# Side-chain changes in a nanobody designed against a molybdopterin synthase sulfur carrier subunit

The binder covers a surface of strands, loops and helix edges on the molybdopterin synthase sulfur carrier subunit from Bacteroidota. Hydrophobic side chains fill much of this patch, charged ones line its rim, and the target's C-terminal tail runs along one side. All structures and binding outcomes here are computational predictions, and none has been measured experimentally.

Target sequence: MKLKILAFGITKDIFGTSQQEITIKDAITVQQLKSILEEEFPELKKLRSYFIAVNEEYAEEDRMITETDEIAIIPPVSGG

Starting nanobody (VHH), 122 residues: EVQLQASGGGFVQPGGSLRLSCAASGATSDDYLMGWFRQAPGKEREFVSAIIVDGETFHYYADSVKGRFTISRDNSKNTVYLQMNSLRAEDTATYYCAWLDLDSPDWEFNYWGQGTQVTVSS

Predicted complex (target, then binder):
Amino acid sequence: MKLKILAFGITKDIFGTSQQEITIKDAITVQQLKSILEEEFPELKKLRSYFIAVNEEYAEEDRMITETDEIAIIPPVSGG
Amino acid sequence: EVQLQASGGGFVQPGGSLRLSCAASGATSDDYLMGWFRQAPGKEREFVSAIIVDGETFHYYADSVKGRFTISRDNSKNTVYLQMNSLRAEDTATYYCAWLDLDSPDWEFNYWGQGTQVTVSS
């Protein structure tokens, strides 16, 4: 399945696109998605923090993601 | 230097509605987040809702408010609103607006309004 991930601001520069695609075998958690993206795009680790939104909702780390979900990388709910 | 002015708080009965406003000045970025956070006494500040502007406009919500709160911005692009419907006692908090430059290298919230009190009580 293919996941489409909306990117904003600095993350557009990191991905080189406003919509990054990744291919996965099965549904994954938000935590697993972050790990995949940081391995493919190490510059994401330069952000102090970022969160994942799923279908216009801030998503917890254990939230399951499938190919039908709208996914975005968004700034964190709290700054440092 | 971005400056934020939040207003619209008040005292309301459960089931009632309020509309918060946040006016921004001094913003220079075309790609930004403006949003609302809230903090009740003795609790950590939590995310409520945000608009992201990045060519288009995108809306995001905390699970606890989705379906009850609606975030919007005006045509001037300097003010965001939070329409709060079906208010509950647990929505009682000081509401803060925040602004973030999406092109910043660390995505830290450095610009905050002074807060406006929302009290929901029977």

Numbering is sequential along each chain and follows no antibody scheme. The starting binder uses its framework and all three complementarity-determining regions (CDRs). CDR2 lies against target Phe8, CDR3 places Trp107 among hydrophobic target residues, and the framework meets the target's loop from Asn55 to Tyr58. Each trial changes the best design so far, called the reference, and is compared with it.

## Trial 1: binder positions 58 and 109

The binder with phenylalanine 58 to leucine and phenylalanine 109 to glutamine is predicted to be a much weaker hit than the reference. In CDR2, Phe58 packs against target Leu6 and Phe8, whereas leucine keeps only Phe8. In CDR3, glutamine gives up the contact of Phe109 with target Pro75. Both sites lose an aromatic face on a nonpolar surface, so either may contribute.

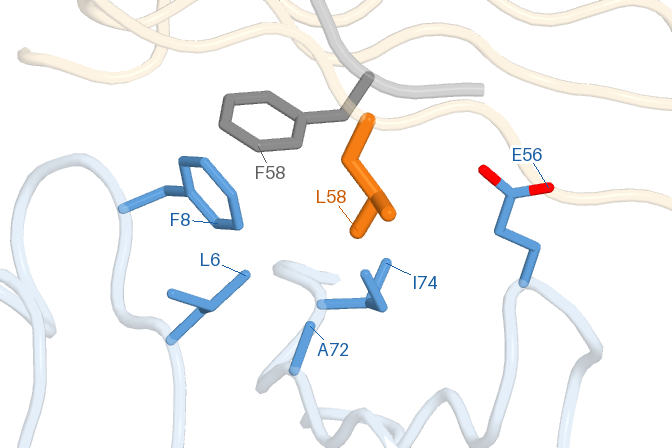
Phenylalanine 58 to leucine near target Leu6 and Phe8, with the old side chain in gray, the new one in orange and target residues in blue. Here and below, any dashes link polar atoms that lie close in one sampled model; some don't hold up in repeat predictions, and the text doesn't count them.

## Trial 2: binder positions 58 and 105

With phenylalanine 58 to arginine and proline 105 to threonine, the binder is expected to underperform the reference by a wide margin. Arg58 keeps target Leu6 and forms a salt bridge with Glu70, but leaves Phe8. Thr105 in CDR3, like the proline, only grazes the target. The pose shifts, and binder Asp54 loses its hydrogen bond to the backbone of target Gly9. The new charge pair apparently cannot offset these losses.

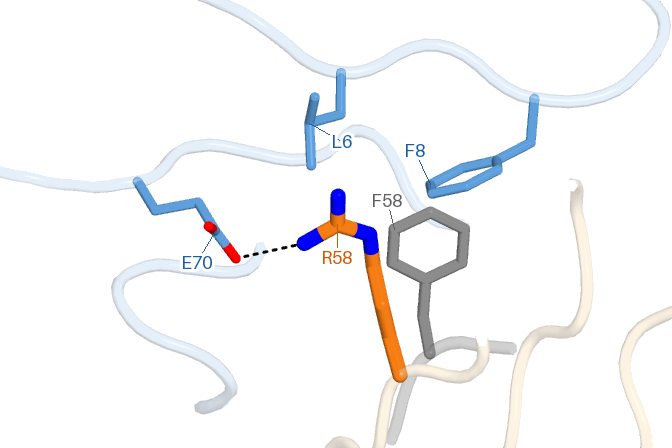
Phenylalanine 58 to arginine, with target Leu6, Phe8 and Glu70.

## Trial 3: binder positions 58 and 105

The variant with phenylalanine 58 to tyrosine and proline 105 to tyrosine is judged better than the reference in predicted binding. Tyr58 preserves the ring's packing on target Leu6 and Phe8. Where Pro105 only brushes target Lys46 and Leu47, Tyr105 packs against both, reaches Ile10 and Glu43, and hydrogen bonds to Glu43. A large ring with a polar tip suits this mixed helical surface and probably supplies the gain, although neither change is tested alone. Both are carried forward.

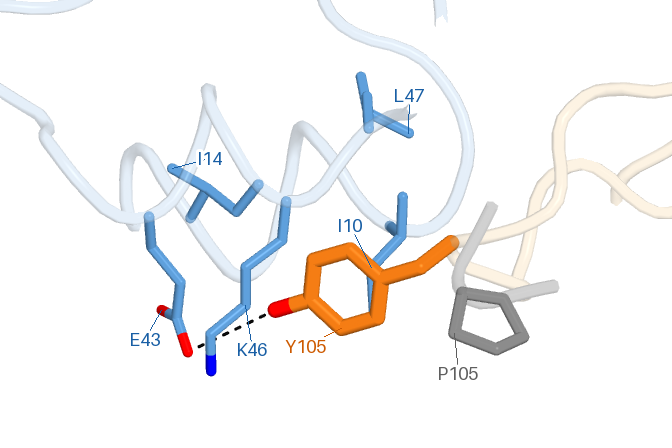
Proline 105 to tyrosine, with target Ile10, Glu43, Lys46 and Leu47.

## Trial 4: binder positions 31, 54 and 100

Changing aspartate 31 to serine, aspartate 54 to phenylalanine and leucine 100 to phenylalanine gives a complex predicted to be far less tight than the reference. Asp31 in CDR1 and Asp54 in CDR2 both form salt bridges with target Lys12. Ser31 makes no stable contact, and Phe54 packs on target Phe8 and Lys12 but loses the hydrogen bond to Gly9. Phe100 in CDR3 retains target Pro75. Removing both acidic partners of the lysine is a plausible cause.

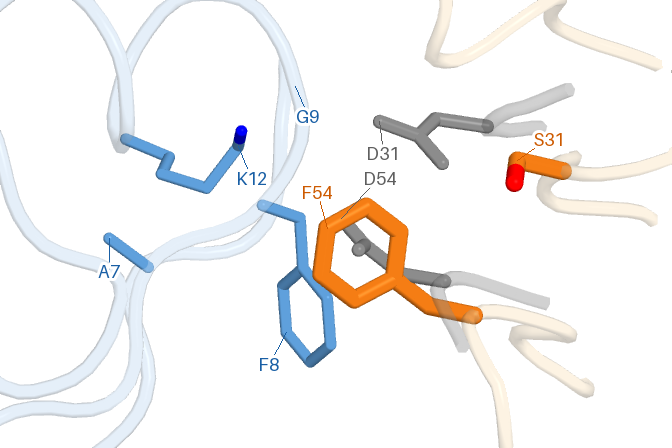
Aspartate 54 to phenylalanine and aspartate 31 to serine, with target Phe8, Gly9 and Lys12.

## Trial 5: binder positions 103 and 105

The binder with aspartate 103 to tyrosine and tyrosine 105 to leucine is a weaker predicted hit than the reference. Tyr103 in CDR3 packs on target Gly9 and Ile10, which the aspartate hardly reaches. Leu105, however, only skims target Lys46 and Leu47 and cannot hydrogen bond to Glu43. Binder Asp31 also loses its salt bridge. The added ring seems not to replace the one removed.

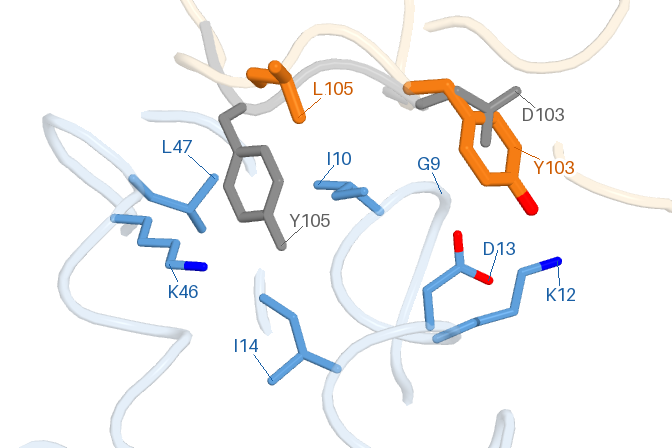
Tyrosine 105 to leucine and aspartate 103 to tyrosine, with target Gly9, Ile10, Lys46 and Leu47.

## Trial 6: binder positions 31, 109 and 110

With aspartate 31 to isoleucine, phenylalanine 109 to tyrosine and asparagine 110 to histidine, the binder is predicted to outperform the reference. Tyr109 hydrogen bonds to the backbone of target Pro76, which phenylalanine only brushes. Position 110 in CDR3 has no lasting contact before or after. Ile31 gives up the salt bridge with target Lys12, so that pair appears dispensable while binder Asp54 remains. The new hydrogen bond may help, as may added packing of framework Tyr60 on target Phe8 and Ala72. All three changes are kept.

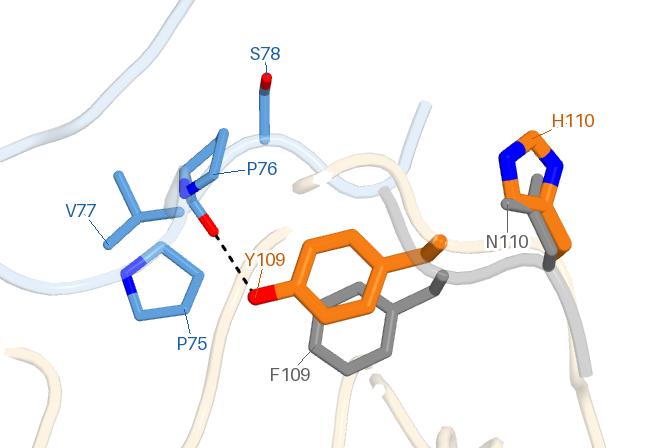
Phenylalanine 109 to tyrosine and asparagine 110 to histidine, with target Pro75, Pro76 and Val77.

## Trial 7: binder positions 54 and 58

The variant with aspartate 54 to glutamate and tyrosine 58 to histidine is judged worse than the reference in computed binding. Glu54 keeps the bonds to target Gly9 and Lys12 but no longer packs on Phe8. The smaller, more polar ring of His58 keeps target Phe8 and loses Leu6. Since the polar links survive, reduced packing is the likelier explanation.

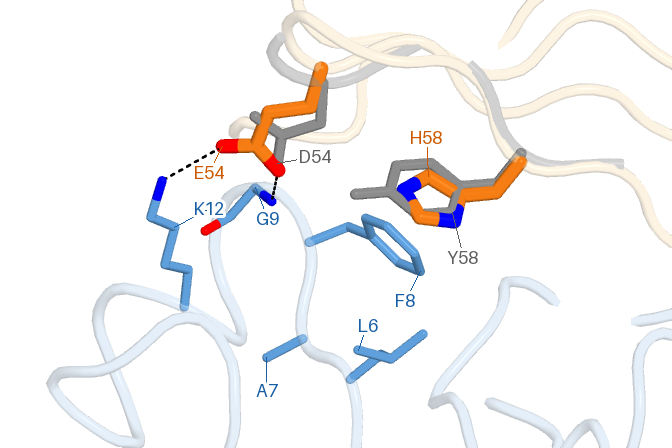
Aspartate 54 to glutamate and tyrosine 58 to histidine, with target Leu6, Phe8, Gly9 and Lys12.

## Trial 8: binder positions 100 and 109

The complex with leucine 100 to serine and tyrosine 109 to histidine is predicted to be less tight than the reference. Ser100 loses the leucine's packing on target Pro75, and His109 loses the hydrogen bond to Pro76. Both shorter side chains appear unable to reach the proline pair, and their effects cannot be separated.

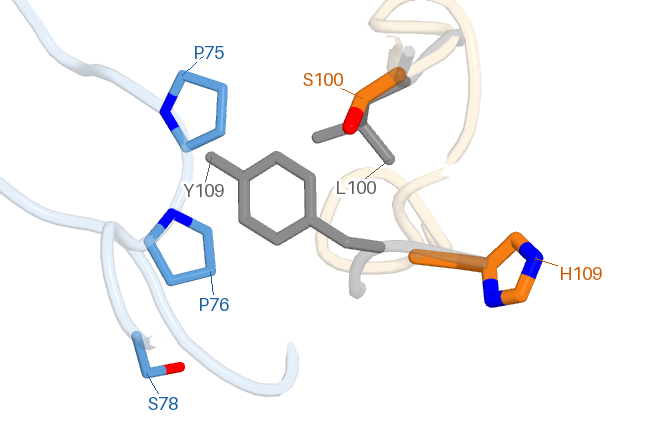
Tyrosine 109 to histidine and leucine 100 to serine, with target Pro75 and Pro76.

## Trial 9: binder positions 31 and 100

The binder with isoleucine 31 to leucine and leucine 100 to aspartate is predicted to be a far weaker hit than the reference. Position 31 stays marginal, near target Gly9. Asp100 loses target Pro75, and binder Tyr109 loses its hydrogen bond. A charge beside the nonpolar proline ring is probably costly, and a new salt bridge from binder Asp106 to target Arg48 does not rescue the design.

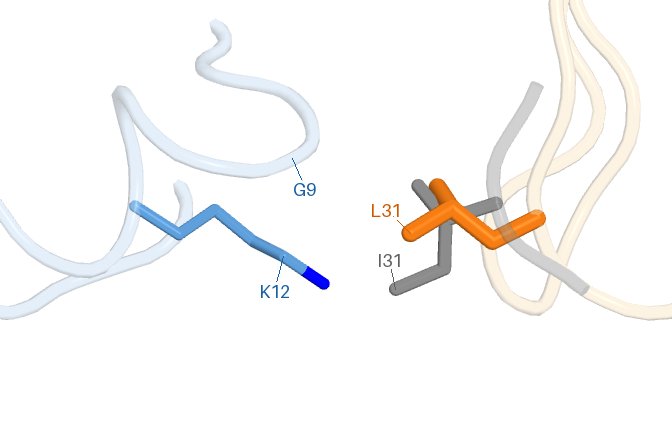
Isoleucine 31 to leucine, with target Gly9 and Lys12.

## Trial 10: binder positions 52, 54 and 107

With isoleucine 52 to leucine, aspartate 54 to asparagine and tryptophan 107 to proline, the binder is expected to fall far below the reference. The variant cannot be placed reliably, so only the old contacts are informative. Ile52 in CDR2 rests on target Phe8, Asp54 pairs with Lys12, and Trp107 packs against Ile10, Thr11, Leu47, Tyr50, Ile73, Ile74 and Pro75. Proline could hardly fill that space, although the lost charge may also matter.

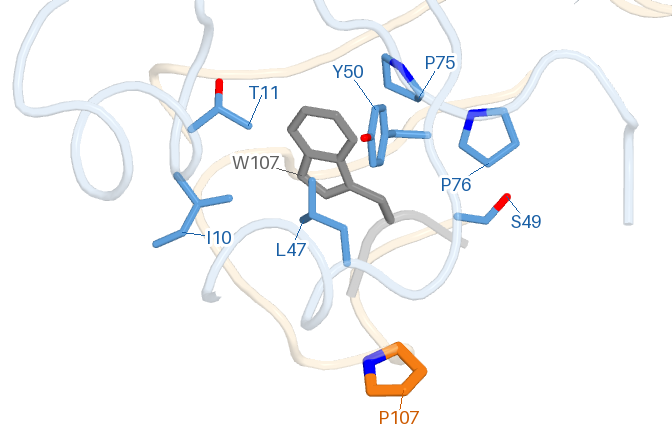
Tryptophan 107 to proline, with the variant laid onto the earlier design's pose near target Ile10, Leu47, Tyr50 and Pro75.

## Trial 11: binder positions 105 and 107

The variant with tyrosine 105 to leucine and tryptophan 107 to lysine is judged much worse than the reference in predicted binding. Leu105 keeps target Ile10 and Lys46 but loses Ile14 and the hydrogen bond to Glu43. Lys107 holds none of the tryptophan's contacts. A flexible, charged side chain is a poor match for this hydrophobic site and probably accounts for much of the drop.

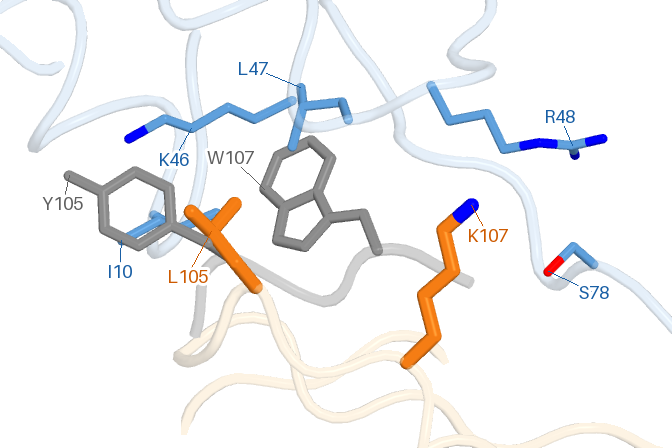
Tryptophan 107 to lysine and tyrosine 105 to leucine, with the old binder laid onto the new pose near target Ile10, Lys46 and Leu47.

## Trial 12: binder positions 33 and 53

The complex with leucine 33 to serine and valine 53 to serine is predicted to be tighter than the reference. Ser33 in CDR1 only grazes target Pro75, on which leucine packs, and position 53 in CDR2 has no stable contact in either form. These local contacts do not explain the gain. Elsewhere, binder Tyr58 adds target Glu56 and Ala72, and framework Phe37 reaches target Ser78, while binder Tyr60 loses some packing and Tyr109 its hydrogen bond. The smaller side chains may let the interface settle differently. Both are carried forward.

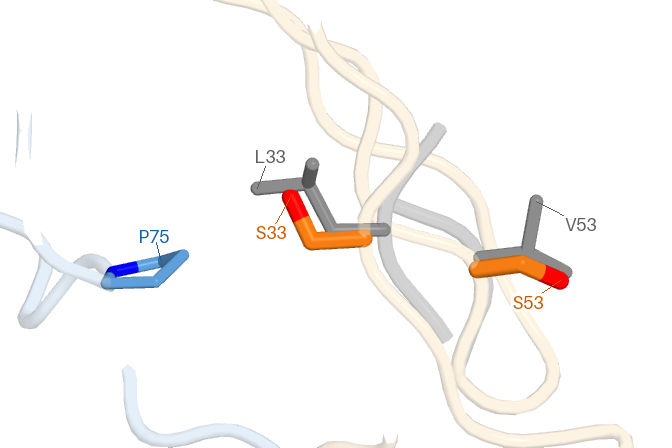
Leucine 33 to serine and valine 53 to serine, with target Pro75.

## Trial 13: binder positions 58 and 110

The binder with tyrosine 58 to histidine and histidine 110 to asparagine is a weaker predicted hit than the reference. His58 retains target Phe8 but loses Leu6, Glu56 and Ala72, and neighboring binder His59 loses its hydrogen bond to target Glu56. Position 110 stays off the interface, which points to the smaller ring at 58 as the likely cause.

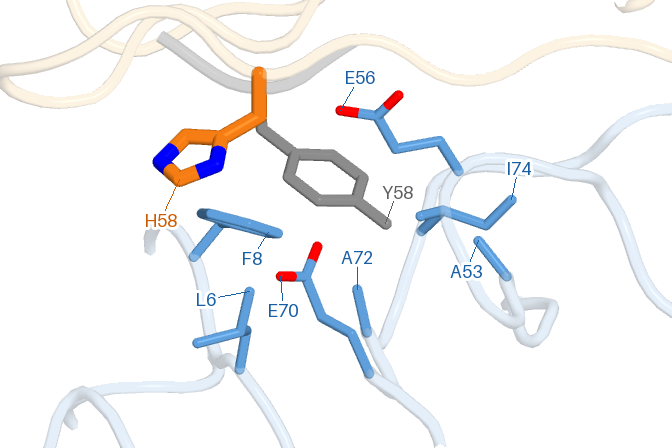
Tyrosine 58 to histidine, with target Leu6, Phe8, Glu56 and Ala72.

## Trial 14: binder positions 54, 58 and 109

With aspartate 54 to serine, tyrosine 58 to glycine and tyrosine 109 to lysine, the binder is predicted to underperform the reference greatly. No dependable pose emerges. The changes remove the charge that pairs with target Lys12 and the ring that covers Leu6 and Phe8, while Tyr109 has only slight contact to lose. Stripping both CDR2 side chains plausibly unseats the loop.

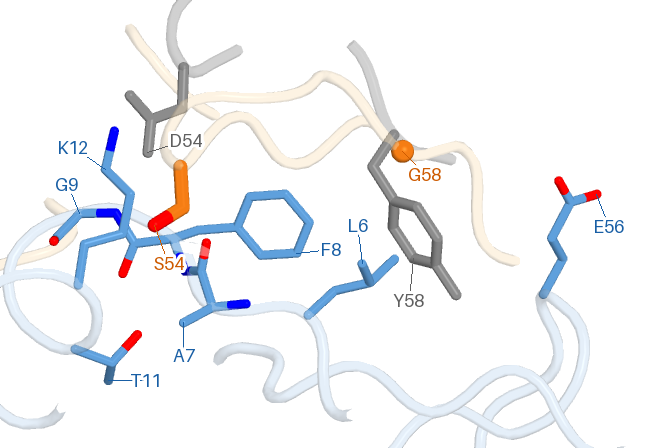
Tyrosine 58 to glycine and aspartate 54 to serine, with the variant laid onto the earlier design's pose near target Leu6, Phe8 and Lys12.

## Trial 15: binder positions 102 and 105

The variant with leucine 102 to isoleucine and tyrosine 105 to aspartate is judged far worse than the reference in computed binding. Its placement is uncertain. In the reference, Leu102 in CDR3 packs on target Pro75 and shares a backbone hydrogen bond with Ile10, which branching nearer the backbone could disturb. Asp105 would remove the ring from target Ile10 and Lys46 and could repel Glu43.

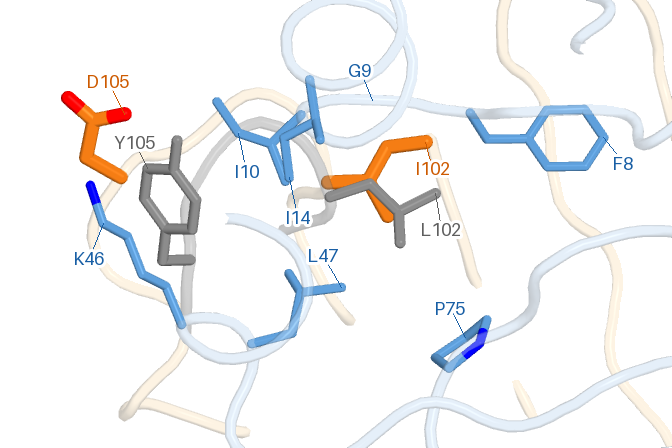
Tyrosine 105 to aspartate and leucine 102 to isoleucine, with the variant laid onto the earlier design's pose near target Ile10, Lys46 and Pro75.

## Trial 16: binder positions 58 and 105

The complex with tyrosine 58 to asparagine and tyrosine 105 to serine is predicted to be much less tight than the reference. Asn58 keeps only target Phe8. Ser105 makes just glancing contact with target Ile10, Lys46 and Leu47 and loses the bond to Glu43. Small polar groups seem unable to replace the two rings.

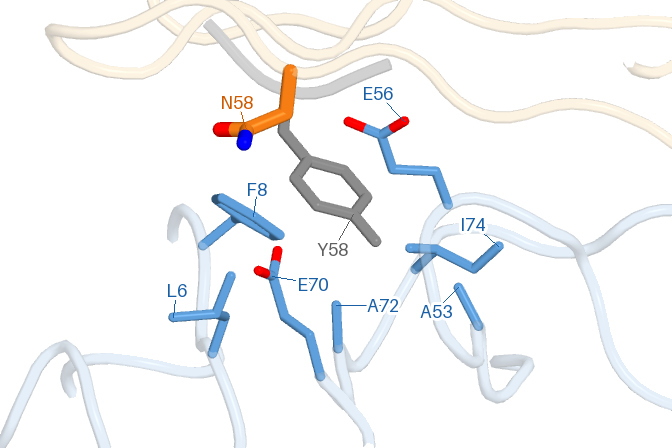
Tyrosine 58 to asparagine, with target Leu6, Phe8, Glu56 and Ala72.

## Trial 17: binder positions 31, 58 and 105

The binder with isoleucine 31 to serine, tyrosine 58 to histidine and tyrosine 105 to threonine is predicted to be a weaker hit than the reference. Ser31 loses a marginal contact, and His58 again keeps only target Phe8. Thr105 trades the tyrosine's contacts for a backbone hydrogen bond with target Arg48. That bond and the remaining ring at 58 may explain why the drop is milder than in trial 16.

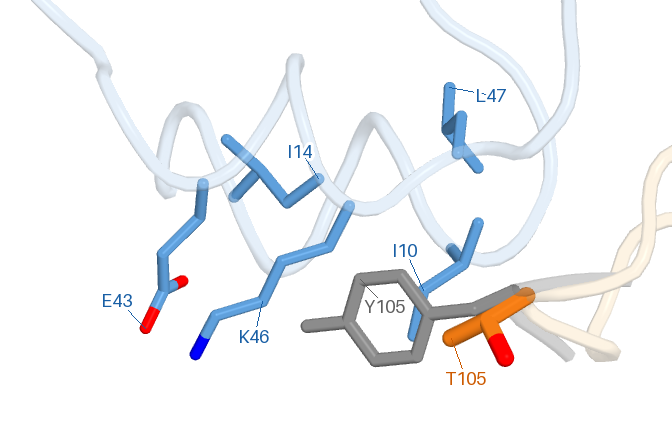
Tyrosine 105 to threonine, with target Ile10, Glu43 and Lys46.

## Trial 18: binder positions 33 and 103

With serine 33 to arginine and aspartate 103 to alanine, the binder is expected to underperform the reference severely. No trustworthy pose is found. Ala103 removes a negative charge close to target Asp13, which in principle should relieve repulsion. Arg33 is therefore the likelier problem, bringing bulk and charge to a site beside target Pro75.

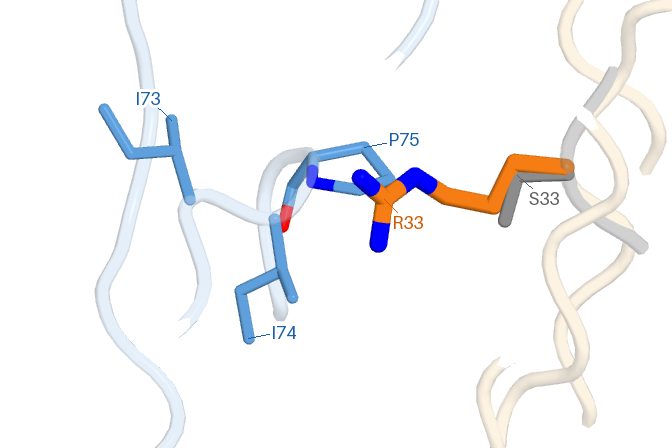
Serine 33 to arginine, with the variant laid onto the earlier design's pose near target Ile73, Ile74 and Pro75.

## Final design and target preferences

The best design is that of trial 12, which has a confidently modelled interface and far better predicted binding than the start. It carries Ile31, Ser33, Ser53, Tyr58, Tyr105, Tyr109 and His110.

Final sequence: EVQLQASGGGFVQPGGSLRLSCAASGATSDIYSMGWFRQAPGKEREFVSAIISDGETYHYYADSVKGRFTISRDNSKNTVYLQMNSLRAEDTATYYCAWLDLDSYDWEYHYWGQGTQVTVSS

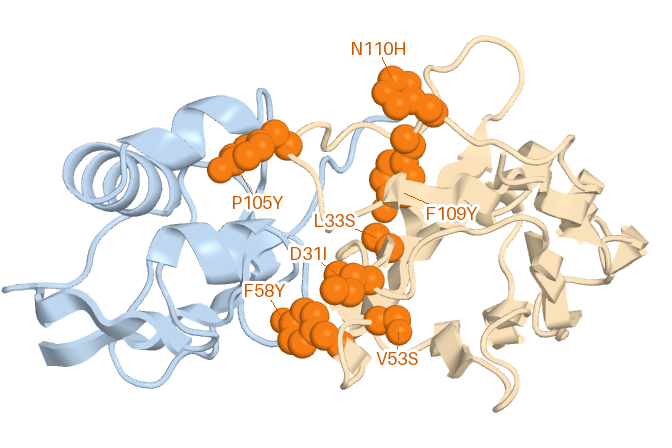
The final complex, with the target in pale blue, the binder in pale orange and side chains that differ from the start as orange spheres.

Because every trial combines changes, preferences at single positions are inferences. The predictions favor three large aromatic side chains on the binder: Trp107 in the hydrophobic site between target Ile10, Tyr50 and Pro75; Tyr58 over target Leu6 and Phe8; and Tyr105 against target Ile10 and Lys46, with a hydrogen bond to Glu43. They also favor Asp54, which joins packing on target Phe8 to polar bonds with Gly9 and Lys12.

Around these, the favored designs keep leucines at binder positions 100 and 102, near target Pro75, and a large ring at 109. Binder framework residues Phe37, Phe47, Tyr60, Tyr61 and Lys66 hold the target's tail and its loop from Asn55 to Tyr58, though none is varied. Serine is accommodated at binder position 33, and position 31 need not be acidic.

The predictions argue against shrinking or charging the three main rings, neutralizing binder Asp54, and placing charge near target Pro75 through binder position 33 or 100. On this target, they favor preserving hydrophobic packing over trading it for a new salt bridge at the rim.